# Mutating a minibinder against an OCP N-terminal domain-containing protein

The surface covered by this binder had two parts: an exposed strand running into a proline-containing loop, and a neighbouring helical face where hydrophobic side chains lay among polar and charged ones. It belonged to an OCP N-terminal domain-containing protein from Cyanobacteriota. All structures and outcomes described here were computed, and none came from an experiment.

Target sequence: MALYTEIKSDFNKAVEIFDSFTTDDKLALLWFIYEKMGNSITPAAPNAAEPAIAGGLFEQVGEKSQEEQLEIMRDIVSRKDTEYSRQYGGFSANTKLAFWYFLAKGMVEGLIIPMPDQYDLGDAENEWLGSIESLEFNTQITVLRELADHMGIDPTANVSV

Starting binder, 71 residues: SRRRRSKAELLALARRETEDWARENGIDAVFFPLLFDNPDSEDEEVLVIAFVKDKEDGVEYDIFIYVPRWQ

Backbone model:
Amino acid sequence: MALYTEIKSDFNKAVEIFDSFTTDDKLALLWFIYEKMGNSITPAAPNAAEPAIAGGLFEQVGEKSQEEQLEIMRDIVSRKDTEYSRQYGGFSANTKLAFWYFLAKGMVEGLIIPMPDQYDLGDAENEWLGSIESLEFNTQITVLRELADHMGIDPTANVSV
Amino acid sequence: SRRRRSKAELLALARRETEDWARENGIDAVFFPLLFDNPDSEDEEVLVIAFVKDKEDGVEYDIFIYVPRWQ
């Protein structure tokens, strides 16, 4: 009880601070988190074709140029009203989290635009990252899921005929 | 004393729980679990996201499962 209450309070602060960062800093933070925890995520069949998780959105992104891939990722993070942001926004929180995992895996494998060699985080971003790294692993995953769920745009919001 | 479950044991528990969920919902399904297990973690539970595809209509579901780390 007390641990859950404390984690929930820190959880809300972590999300609030993240929401204040620039779009590119948010993308960089997601990558740095994946870099530290990616080896702890195991698909059931490592060599099997992954299911069409995220309704084929990952495949669509993979077909684009690196510049287009980055712009799509920026648009989702900044909640810009685009077709890709609406597709993402229609996913469950679990699917949104998996989408970012597959994007980061794709960055390692060469399908998705790689991280720049010299991306420098500011002091606030480094402090935030350190606070995430201090959390228990299951809480780190829960924070990431909440961050992912705040991205994209509700596909039904302000629908134009 | 308790024994740390292997990845295969954790996935087997996740599969059983996902199958129980599918049965309760009347779904004949294919399962794609994604295991979140840090080997250095001492958490009592291990997180799994199970993606479920209904074989009959192709409708997709996902469920968020905690399985016990220790036997």

The binder's first strand and the loop after it formed backbone hydrogen bonds with target S40, T42 and A44, while its second and third strands faced the target's helices. Each candidate was made from, and compared with, the best design so far, called the working design.

## V52I

Binder V52, in the second strand, had no consistent contact with the target. With isoleucine there, the candidate scored far above the start and became the working design.

I52 made no consistent contact either, although binder K7 now packed against target T42, and binder F51 against target N94. The extra carbon may have improved packing within the binder, but the contacts alone did not explain so large a gain.

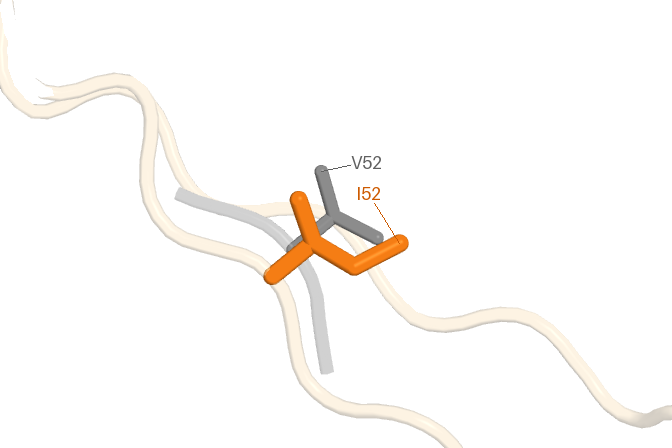
V52I, with the old side chain gray and the new one orange; target residues, blue in close-ups, are too distant to appear. Each close-up shows one of several predicted models, with close polar atoms joined by dashes; the description keeps to bonds found in a majority of the models.

## E17R

Binder E17, in the first helix, only grazed target M1. Reversing its charge gave a candidate that scored far below the working design.

The binder could no longer be placed confidently on the target. So marginal a contact did not account for this; arginine may have upset the binder's own charge interactions.

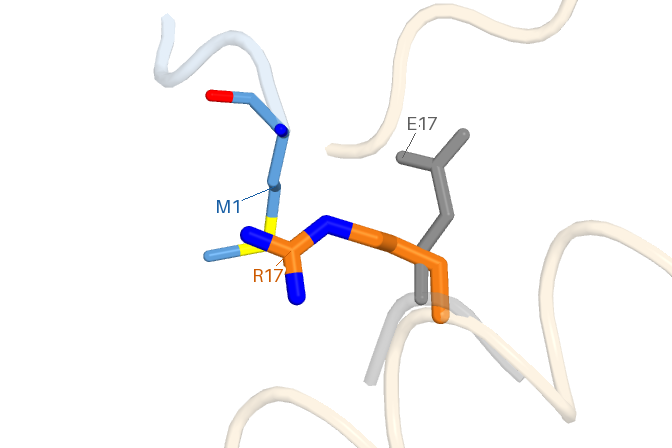
E17R laid onto the earlier design's pose, with target M1.

## F31V and P33L

Both mutations lay in the binder's first strand. F31 had no regular partner, whereas P33 rested on target A44 and shared a backbone hydrogen bond with it. Together they scored far above the working design and were carried forward.

L33 kept the hydrogen bond, and V31 lightly brushed target A44 to P46. Binder R15, F32 and L34 gained packing on target P46, A45 and A98 respectively, while binder K7 and L34 lost packing on target T42 and I41. Removing proline, which lacks a backbone NH, may have regularised the strand, but neither mutation was tested alone.

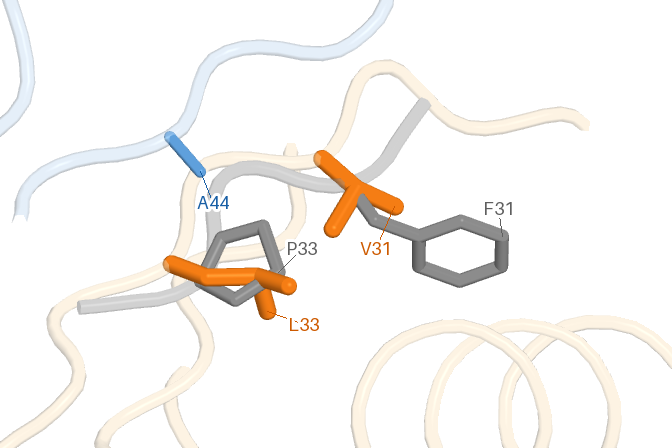
P33L and F31V, with target A44.

## F51A

The ring of binder F51, in the second strand, lay against target I53, N94, T95 and A98. Cut back to alanine, the candidate scored below the working design.

A51 reached only target N94, and binder D43 lost its contacts with target N138. A methyl group probably left this partly hydrophobic patch underfilled.

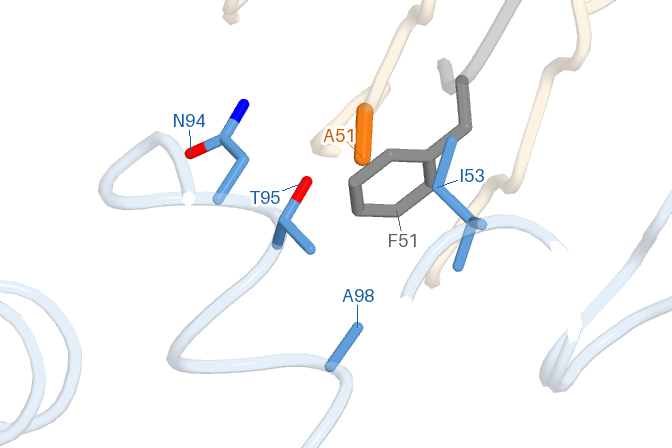
F51A, with target I53, N94, T95 and A98.

## L35H and F51Y

Binder L35, in the first strand, met target T42 through both packing and a backbone hydrogen bond, while binder F51 covered the patch around target A98. This pair scored far below the working design.

H35 retained both interactions. Y51 lost target T95 but hydrogen-bonded to the backbone of target N94. Burying a polar group costs hydration, and either mutation could have incurred that penalty.

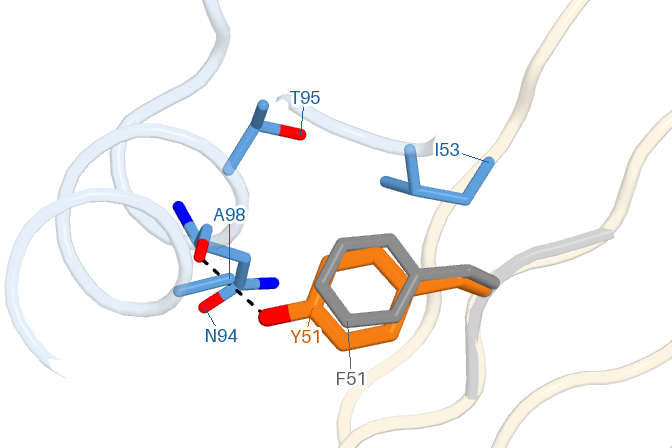
F51Y, with target I53, N94, T95 and A98.

## K7H and N38W

Binder K7, in the first helix, skimmed target T42, and binder N38, in the loop after the first strand, leaned on target F137. The double mutant scored far below the working design.

No reliable model of the complex emerged. Tryptophan may have been too bulky for the loop, though K7H could also have contributed.

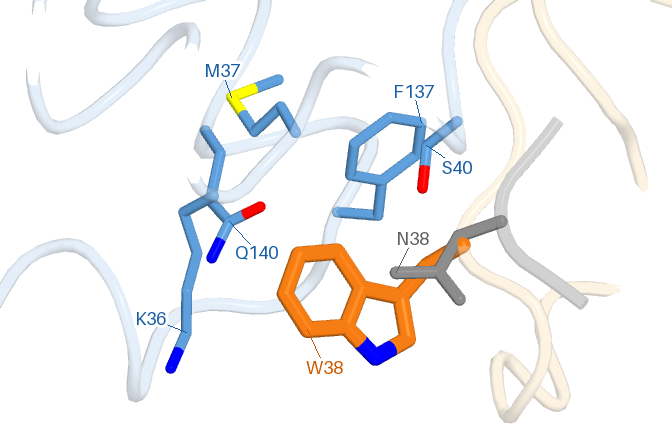
N38W, with target K36, M37, S40, F137 and Q140.

## F36L and D37S

At the end of the first strand, binder F36 contacted target I41, L97, F137 and I141. Its loop neighbour D37 paired with the backbone of target S40. Mutating both produced a candidate that scored far below the working design.

S37 preserved the backbone bond, but L36 no longer reached target L97. Poorer filling of this hydrophobic cluster was a plausible cause, although the effect of serine was not separated.

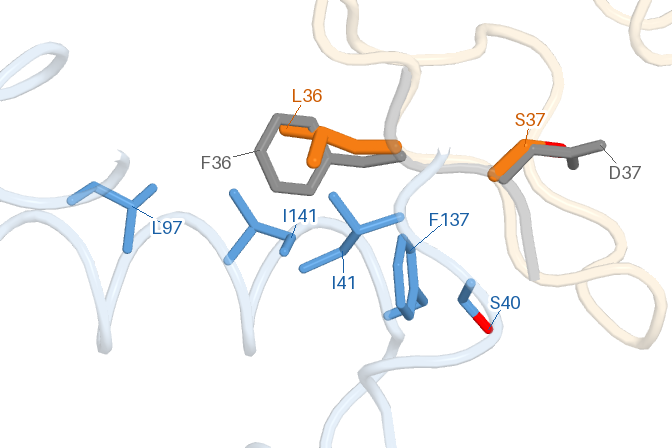
F36L and D37S, with target S40, I41, L97, F137 and I141.

## L33H and E60D

Binder L33 was bonded to target A44 through its backbone, and binder E60, in the third strand, just reached target A52. The candidate scored about level with the working design and was not kept.

H33 maintained the bond, and D60 had no lasting contact. Binder V31 gained a hydrogen bond to target N47, while binder F32 and F51 lost target I53. Position 33 probably tolerated histidine because it worked mainly through its backbone.

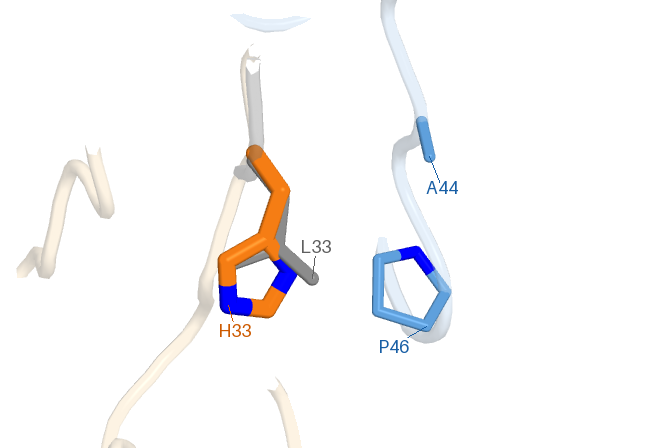
L33H, with target A44 and P46.

## N38F

Binder N38, the loop residue resting on target F137, was next mutated alone. The phenylalanine variant scored far below the working design.

The new ring touched target M37, S40, F137 and I141, but binder F36 lost its contact with target F137. The two binder rings may have competed for one surface. Like the tryptophan candidate, this suggested that bulk at position 38 was unwelcome, even when it added contacts.

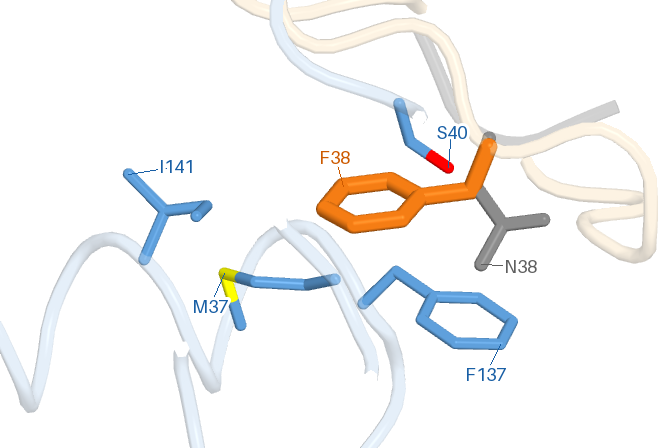
N38F, with target M37, S40, F137 and I141.

## D43S

Binder D43, in the same loop, packed against target N138 and hydrogen-bonded to its side chain and backbone, but sat near the like charge of target E136. Serine scored about the same, so the working design stood.

S43 made only glancing contact with target N138. Relief from charge repulsion may have offset the lost hydrogen bonds.

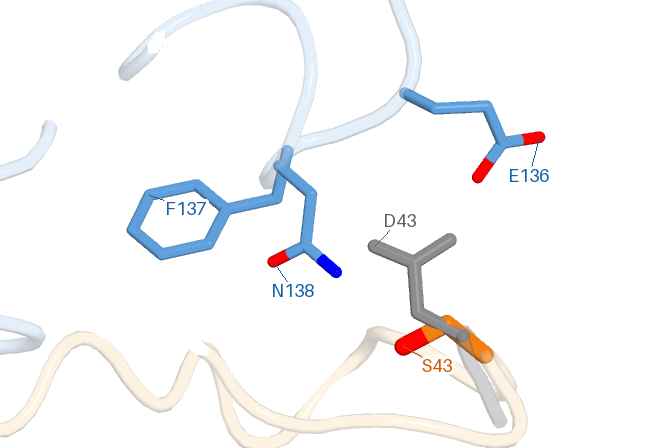
D43S, with target E136, F137 and N138.

## F51L

Leucine replaced binder F51, which spanned target I53, N94, T95 and A98. This candidate scored on a par with the working design and was not adopted.

L51 packed against target I53 and F102, and binder I49 gained target L97. Binder K53 and E60 also formed hydrogen bonds to the target backbone. Compared with alanine, leucine apparently supplied enough nonpolar bulk to support a different arrangement.

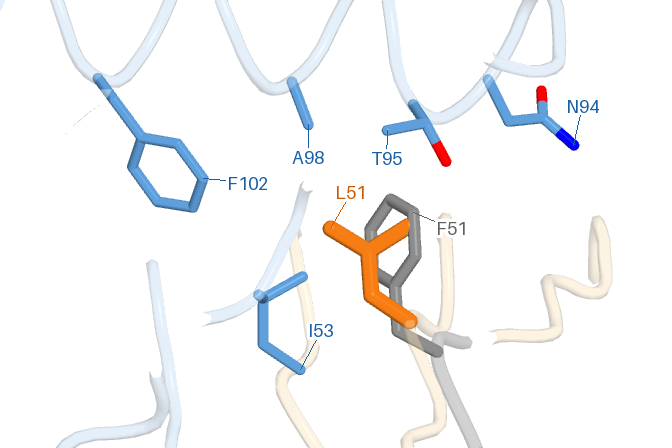
F51L, with target I53, N94, T95, A98 and F102.

## S41L and E45Q

Binder S41, in the loop, lay at the edge of target F137, while the backbone of binder E45, in the second strand, hydrogen-bonded to target N138. The pair scored below the working design.

L41 packed against target F137, and Q45 kept the backbone bond. However, binder D43 lost its hydrogen bonds to target N138, and binder R15 left target P46. The loop may have shifted, but since D43S had shed those bonds harmlessly, the cause remained uncertain.

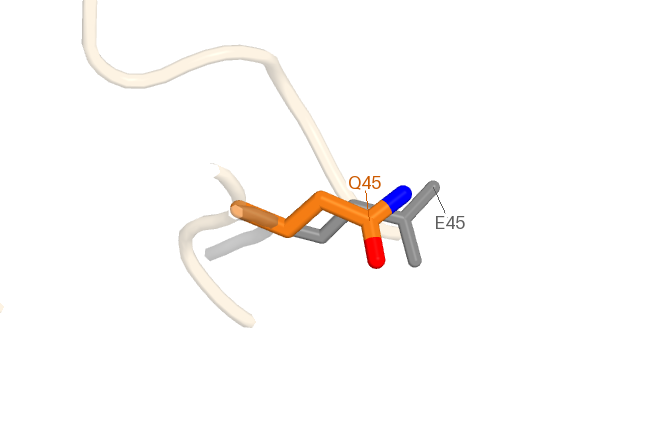
E45Q, with no target residue near enough to be drawn.

## F64D

Binder F64, in the third strand, lay against target R145. With aspartate in its place, the candidate scored above the working design and replaced it.

D64 formed a salt bridge with target R145 and a hydrogen bond with target N94. Binder V31 gained a backbone hydrogen bond to target N47, although binder L47 lost target N138 and I141. A carboxylate probably complemented this polar, positively charged spot better than a ring did.

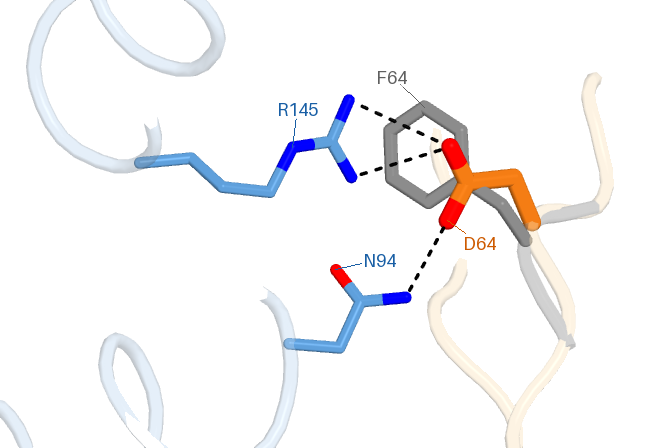
F64D, with target N94 and R145.

## D43K and D62Y

Binder D43 held target N138 close to target E136. Binder D62, in the third strand, hydrogen-bonded to target S92 and N94. Replacing both aspartates gave a candidate that scored far below the working design.

K43 made a salt bridge with target E136, and Y62 packed against target S92 and T95. The hydrogen bonds of both aspartates disappeared, as did those of binder V31 and E45. One salt bridge seemingly could not repay these losses, though the blame could not be assigned to either mutation.

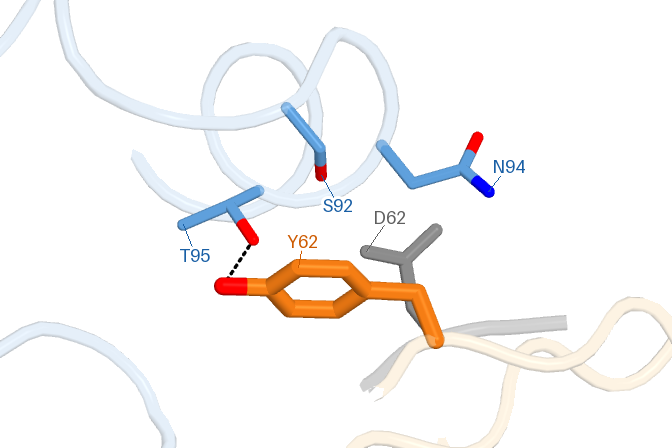
D62Y, with target S92, N94 and T95.

## D43S in the presence of F64D

Binder D43, still bonded to target N138 beside target E136, was again changed to serine. The result scored roughly even with the working design, and aspartate stayed.

S43 scarcely reached target N138, while binder L47 regained target I141. The same trade between hydrogen bonding and repulsion probably applied.

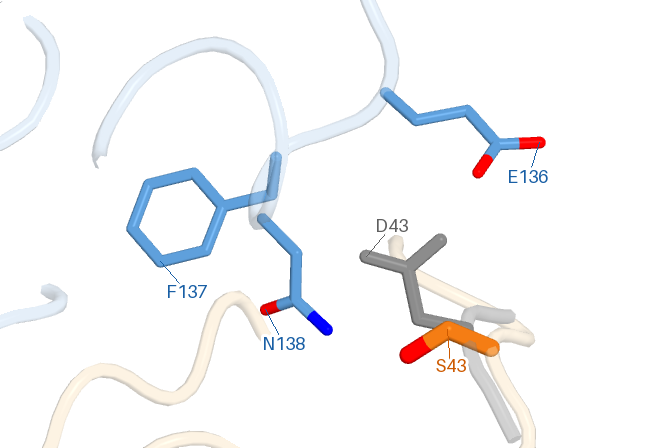
D43S, with target E136, F137 and N138.

## L33F and D37Y

Binder L33 and D37 paired through their backbones with target A44 and S40 respectively. With both made aromatic, the candidate scored close to the working design, which was retained.

Both backbone bonds survived. F33 added packing on target A44 and P46, while binder F51 lost target T95. The tolerance at position 37 hinted, without proof, that F36L had been the costly partner of D37S.

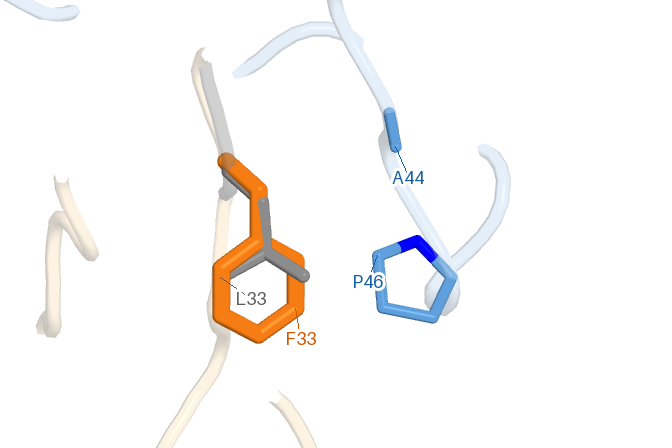
L33F, with target A44 and P46.

## The design carrying F31V, P33L, V52I and F64D

The best design overall combined these four mutations. It scored far above the start, and its interface was predicted with confidence.

Final sequence: SRRRRSKAELLALARRETEDWARENGIDAVVFLLLFDNPDSEDEEVLVIAFIKDKEDGVEYDIDIYVPRWQ

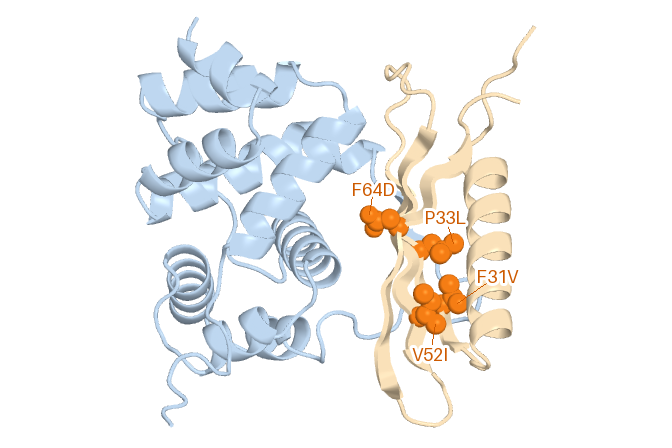
The final complex, with the target pale blue, the binder pale orange and side chains that differ from the start as orange spheres.

## What the predictions favored

The predictions favored a binder whose backbone at positions 33, 35 and 37 paired with target A44, T42 and S40. Between and beside these bonds, hydrophobic side chains carried the packing: binder F32 against the target's loop and F102, binder L34 against target P43, A98 and Y101, and binder F36 against target I41, F137 and I141. Binder positions 33 and 37 accepted other side chains. Isoleucine at 52, and valine at 31 together with leucine at 33, were strongly favored despite little direct side-chain contact.

On the helical face, the models preferred a sizeable nonpolar residue, phenylalanine or leucine, at binder position 51. Binder aspartates at 62 and 64 suited the polar patch of target S92, N94 and R145, while binder position 43 could be aspartate or serine.

The single mutations to avoid in the binder were arginine at 17, phenylalanine at 38 and alanine at 51. The predictions also disfavored L35H with F51Y, K7H with N38W, F36L with D37S, S41L with E45Q, and D43K with D62Y, although these were judged only as pairs.